Designing a minibinder against an MmcQ/YjbR family protein

Our target is an MmcQ/YjbR family DNA-binding protein from Bacteroidota.

Target sequence: MEEQYFNEIRKRFCSNATEIEEGKMMSFEAIKYKRKVFAFFTGNKKMVFKLGKEFNPDTQDFDINVFNPYVKRAPFNGWFEVPYSAKEYWPTLTEKSLSLLKSEM

Starting binder: GEEAVRALVKRIEKEGLEVQFFLMDDLVDVLDRRLDRKLEELKSASPSSRRRVKREIRELARQLIIVFRQFGPAFRGKIRALEALIAAVS

Here is the predicted structure of the unmutated complex.
Amino acid sequence: MEEQYFNEIRKRFCSNATEIEEGKMMSFEAIKYKRKVFAFFTGNKKMVFKLGKEFNPDTQDFDINVFNPYVKRAPFNGWFEVPYSAKEYWPTLTEKSLSLLKSEM
Amino acid sequence: GEEAVRALVKRIEKEGLEVQFFLMDDLVDVLDRRLDRKLEELKSASPSSRRRVKREIRELARQLIIVFRQFGPAFRGKIRALEALIAAVS
Repeated sequence: MEEQYFNEIRKRFCSNATEIEEGKMMSFEAIKYKRKVFAFFTGNKKMVFKLGKEFNPDTQDFDINVFNPYVKRAPFNGWFEVPYSAKEYWPTLTEKSLSLLKSEM
Repeated sequence: GEEAVRALVKRIEKEGLEVQFFLMDDLVDVLDRRLDRKLEELKSASPSSRRRVKREIRELARQLIIVFRQFGPAFRGKIRALEALIAAVS
């Protein structure tokens, strides 16, 4: 199940470092590093990652799109959603998002 | 109340989209924590306080719905769960 696999990823990352913790983002289950959200799991059963404003989803060979939480508004840049059908990329993208957040601190 | 939450949502909407989203997250966090405390209080509520606690739960659920209604389909499940909660404590 989609949420179960997200939970497995989150537990793995949290077990590897004390600075990584469970949390919430808009009531969705999330992963935090030093209290900042870098990945979370939405009601559309997709993971969302902060990958930065220079990341281009169109050059990837898997299903990844700009995250847009709004209905009739432009998305904010730098966050991307990946469906469960591309779940093989979820762990790698979680690590990539974590690395980005660390580099910004 | 609901009127105060609507006013705050409208003010937040004047910010840039990323700032707006994270300010909404802060608001949701406050409302979620209040709701959780009231749900816990309901478990041990006396007969004399039960109606008041249920009313407060419904009010907080409605405030959360106001926030989640600003967003798209990913949040519809959150709204439906809150509507079910309101019905369950009516």

Every structure and binding effect we discuss is computed; none is measured.

We begin with L17A+F71I in the binder, and predicted affinity falls sharply. L17, on helix 2, lies against the target's Y70, A74 and F76; alanine keeps only the backbone hydrogen bond to Y70. In the binder's loop, isoleucine at 71 still reaches target M26 and Y70 but loses P69, and neighbouring G72 loses its backbone bond to that proline. Either swap could be responsible.

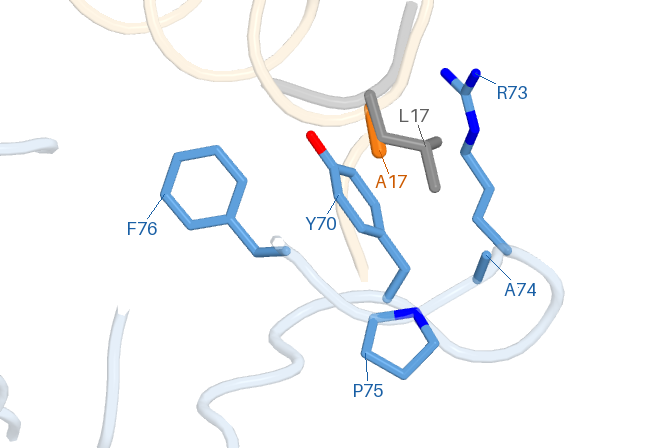
L17A beside target Y70, A74 and F76, with the old side chain gray, the new one orange and the target's residues blue. The close-ups each come from a single predicted structure, whose polar contacts are dashed; the text counts only contacts that most of the models share.

Back on the starting design, our incumbent, we try V28I+F71T. The modelled interaction gets much weaker. Isoleucine at 28 meets target M26 just as valine does, but threonine at 71 only grazes M26, P69 and Y70, which the phenylalanine rests against. A small polar side chain probably suits that hydrophobic patch poorly.

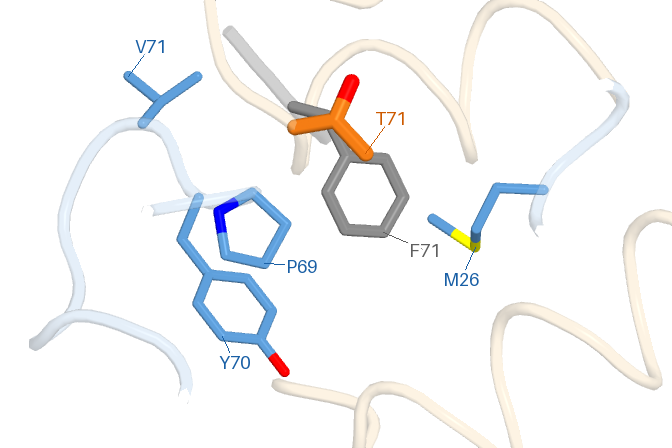
F71T with target M26, P69, Y70 and V71.

The next step, E18D+K78N, is expected to give a far weaker binder. The shorter acid at 18 trades the target's F76 and W79 for a salt bridge with its K53. On helix 4, K78 lies along target S27 and F28 and bonds to the S27 backbone, whereas asparagine hardly reaches them. Both swaps may cost useful length.

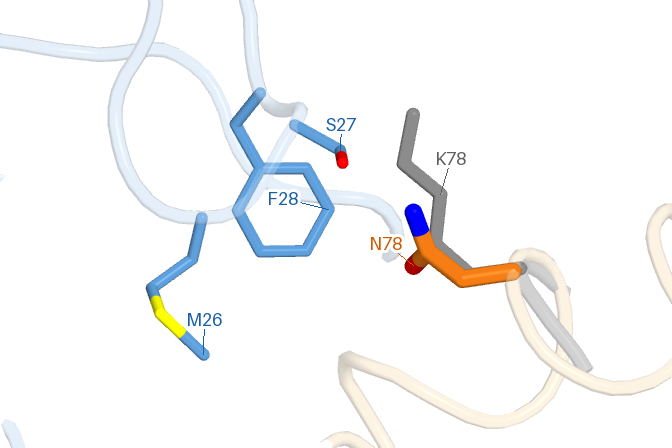
K78N with target M26, S27 and F28.

With L17M+A74R, predicted binding is weaker. Methionine touches target Y70 and R73 but gives up F76 and the backbone bond to Y70. Arginine reaches target T42, N44 and F67 and forms a salt bridge with E81, where alanine made little contact. So added contacts do not guarantee a gain.

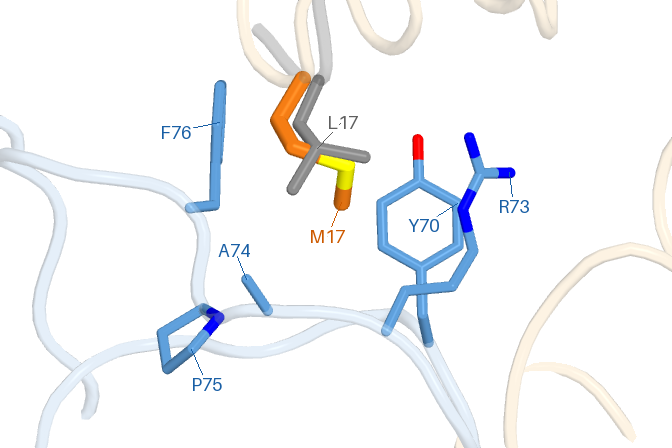
L17M with target Y70, R73, A74 and F76.

Now take Q20M+D25N, both on helix 2. The modelled interface improves, and this becomes the incumbent. Methionine gives up glutamine's hydrogen bond to target R73 and lies against both R73 and Y70, a plausible home for a flexible nonpolar chain. Asparagine removes a negative charge beside target M25 and M26 while keeping the bond to the M26 backbone. Binder E15 also gains a salt bridge with target K53. We cannot divide the credit between the swaps.

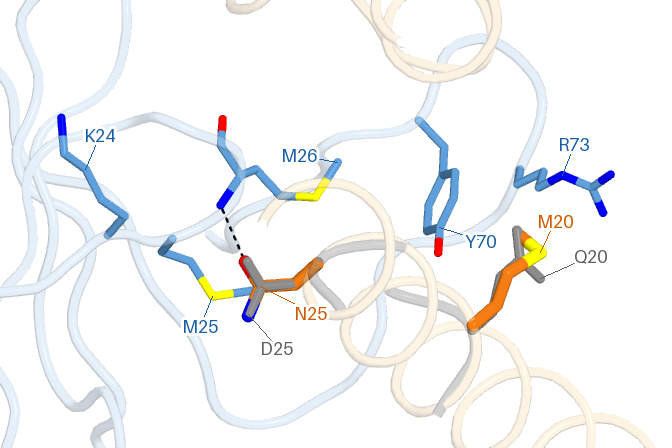
Q20M+D25N with target M25, M26, Y70 and R73.

On that background, P73V+A74Y makes the modelled interaction weaker. Valine, like proline, only brushes target N44. Tyrosine spreads across target F28, T42, N44, F67 and P69 and hydrogen-bonds to E81. These contacts do not explain the decline, though again it comes with a large residue at binder position 74.

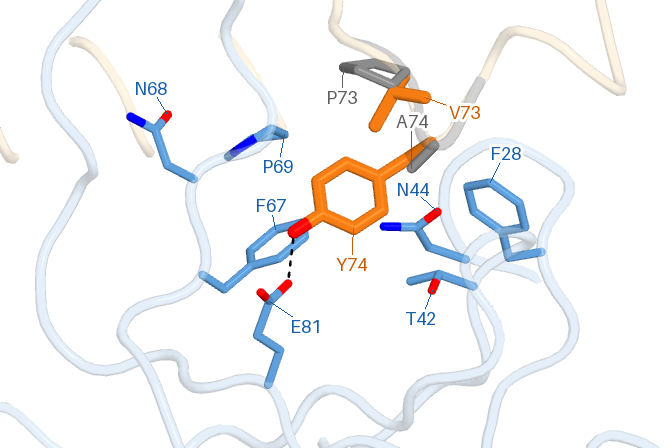
P73V+A74Y with target F28, T42, N44, F67, P69 and E81.

Next comes L17P+A74P, and predicted affinity rises, so both prolines carry forward. P17 keeps the packing and backbone bond with target Y70 while shedding leucine's other contacts, and P74 settles against target N44. Both sit near the starts of helices, where proline's rigidity can be favourable, though that explanation is an inference. Leucine's wider reach now looks dispensable, which casts more suspicion on F71I in our first step.

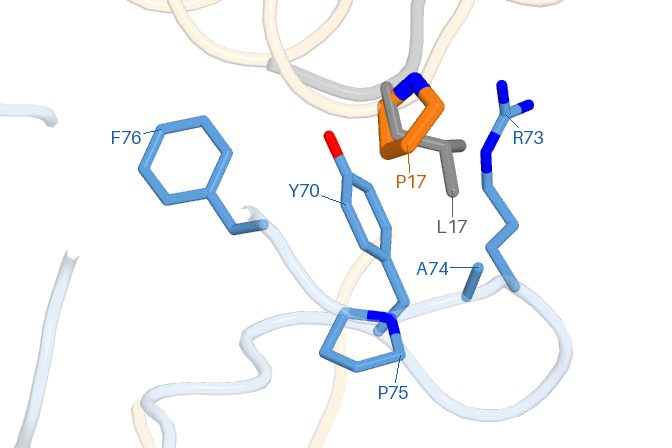
L17P with target Y70, R73, P75 and F76.

When we apply V28F+K78S, the modelled interface deteriorates markedly. Phenylalanine adds target K24 and S27 to the existing M26 contact, while binder D32 switches from S27 to K24. Serine at 78 hydrogen-bonds to target S27 but no longer covers it or F28. The ring may crowd this edge, or the serine may be too short.

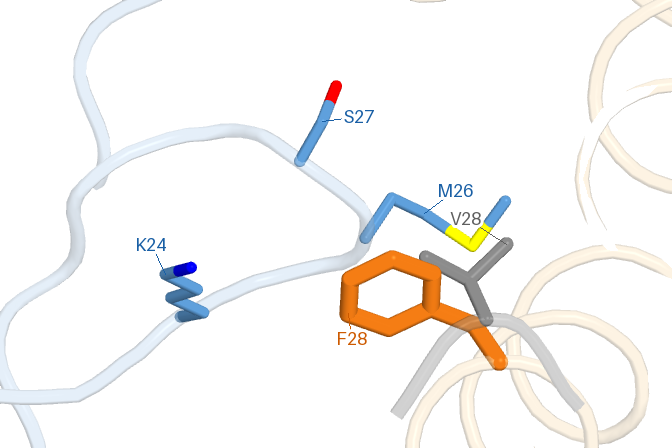
V28F with target K24, M26 and S27.

Our next pair is G72M+F75V, and predicted binding is much weaker. Methionine preserves the backbone bond to target P69 and adds packing against P69 and Y70. Valine keeps target F28 but loses M26 and P69. Losing the ring that spans this hydrophobic surface is a likely cost, although the binder's loop may also need glycine's flexibility.

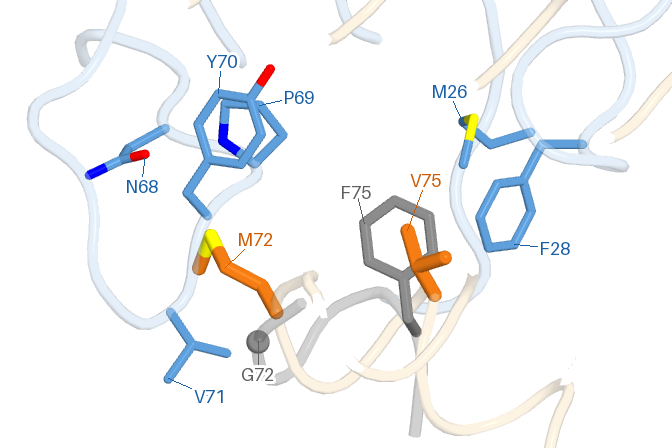
G72M+F75V with target M26, F28, P69 and Y70.

Predicted affinity after P17T+F21V falls steeply. Binder F21 nestles among target M25, M26, F67, P69 and F76, whereas valine reaches only Y70 and F76. Threonine at 17 touches those same aromatics, and both positions lose their backbone bonds to Y70. Valine probably leaves a hydrophobic hollow underfilled.

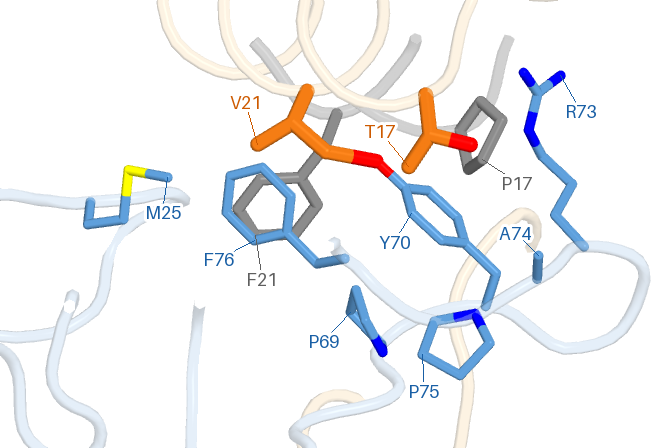
P17T+F21V with target M25, P69, Y70 and F76.

We then try E15R+F71W+F75N+K78Q, which is expected to be a much weaker binder. No reliable bound arrangement emerges, so we can only say what is put at risk: E15's backbone bond to target R73, and the packing of binder F71, F75 and K78 across target M26, S27, F28, P69 and Y70.

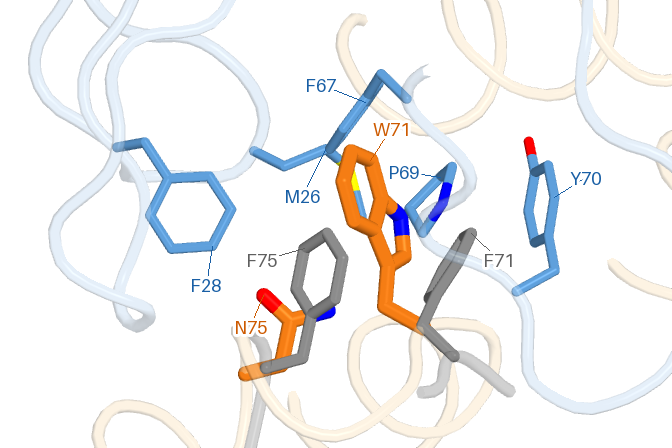
F71W+F75N with target M26, F28, F67, P69 and Y70.

With P17L+V28K+F71Q+K78L, the modelled interaction gets far weaker. Here too the binder's placement is uncertain. In the incumbent, V28 and F71 both lie against target M26, so putting a charge and a polar amide there plausibly hurts, but no swap is isolated.

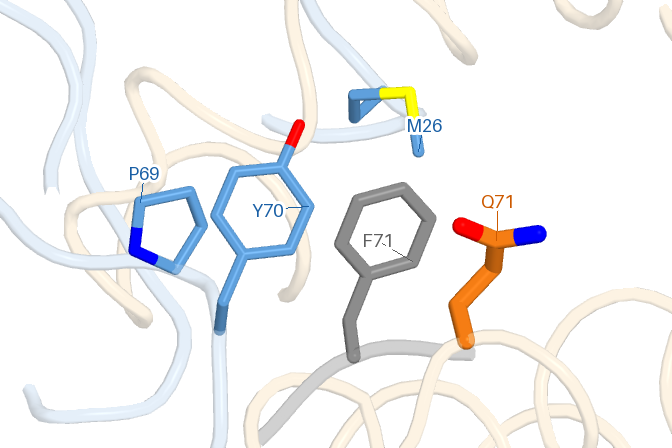
F71Q, with the variant laid onto the earlier design's pose, beside target M26, P69 and Y70.

The following step is F22N+L82H, and predicted binding is essentially unchanged; the incumbent stays. Asparagine loses the phenylalanine's contacts with target M25 and W79, while binder position 82 has no lasting contact before or after. Apparently F22 matters less than its place in the interface suggests.

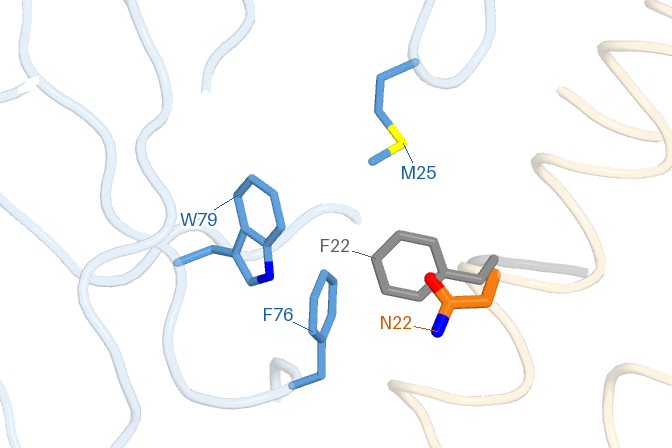
F22N with target M25, F76 and W79.

Now consider E13S+K78H+L82H+A87R. Predicted binding is stronger, and we have a new incumbent. Histidine at 78 keeps the packing against target S27 and F28, and its hydrogen bond goes to the backbone of M26 instead of S27. A polar ring can plausibly do both jobs. Serine at 13 retains a backbone bond to target R73, and binder H82 and R87 make no persistent contact. That makes K78H a tempting explanation, but it is never tested alone.

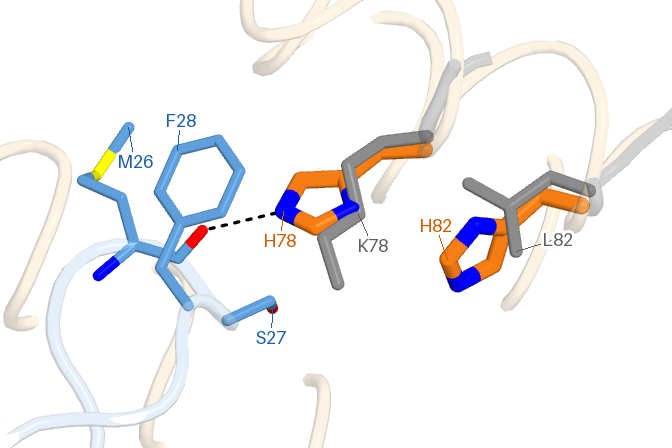
K78H+L82H with target M26, S27 and F28.

From there we make F21G+N25L, and the modelled interface deteriorates severely, leaving no dependable pose. Glycine removes the ring from the target's hydrophobic cluster and may loosen helix 2. Leucine's side chain cannot supply asparagine's hydrogen bond to the backbone of target M26. Both losses could contribute.

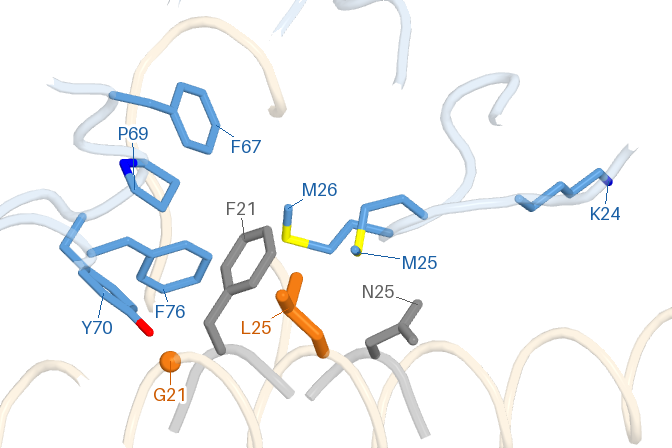
F21G+N25L with target M25, M26, F67, P69 and F76.

With D32S+Q70H+F71L+F75D, predicted affinity falls a long way. The new contacts cannot be assigned with confidence. In the incumbent, D32 hydrogen-bonds to target S27, Q70 merely skims target Y70, and F71 and F75 cover target M26 and P69. An aspartate facing that nonpolar surface seems especially unfavourable.

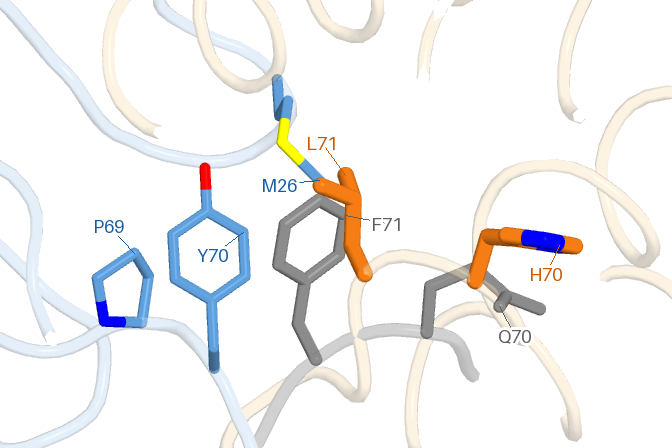
Q70H+F71L with target M26, P69 and Y70.

The best design overall therefore carries E13S+L17P+Q20M+D25N+A74P+K78H+L82H+A87R. It is expected to be a far stronger binder than the start, and its interface is confidently predicted.

Final binder: GEEAVRALVKRISKEGPEVMFFLMNDLVDVLDRRLDRKLEELKSASPSSRRRVKREIRELARQLIIVFRQFGPPFRGHIRAHEALIRAVS

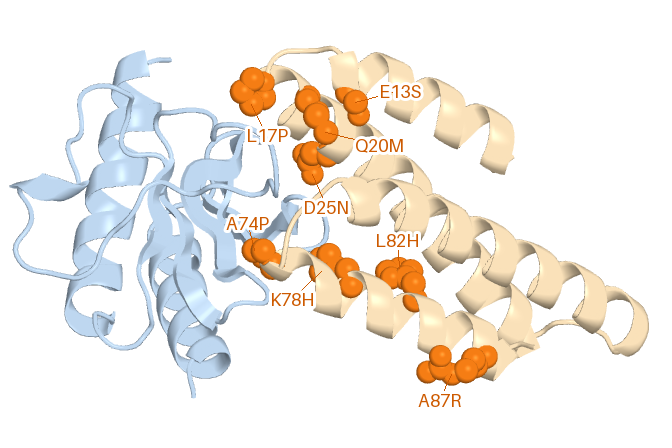
The whole final complex, with the target pale blue, the binder pale orange and side chains that differ from the start as orange spheres.

So what does this target want? The predictions favor phenylalanines at binder positions 21, 71 and 75, gathered around target M26 and P69 and extending to the nearby aromatics. Every step replacing one of them lowers predicted affinity greatly, although always alongside other swaps. Around that core, they favor methionine at 20 against target Y70 and R73, asparagine at 25 bonding to the target's M26 backbone, and glycine at 72 beside target P69. Position 78 seems to need a side chain that both reaches target F28 and bonds to the nearby backbone, as histidine and lysine do. Compact prolines suit binder positions 17 and 74, while 22 appears forgiving. The predictions argue against shrinking the core rings or making them polar, against short side chains at 78, and against adding bulk at 28 or 74 simply to gain contacts.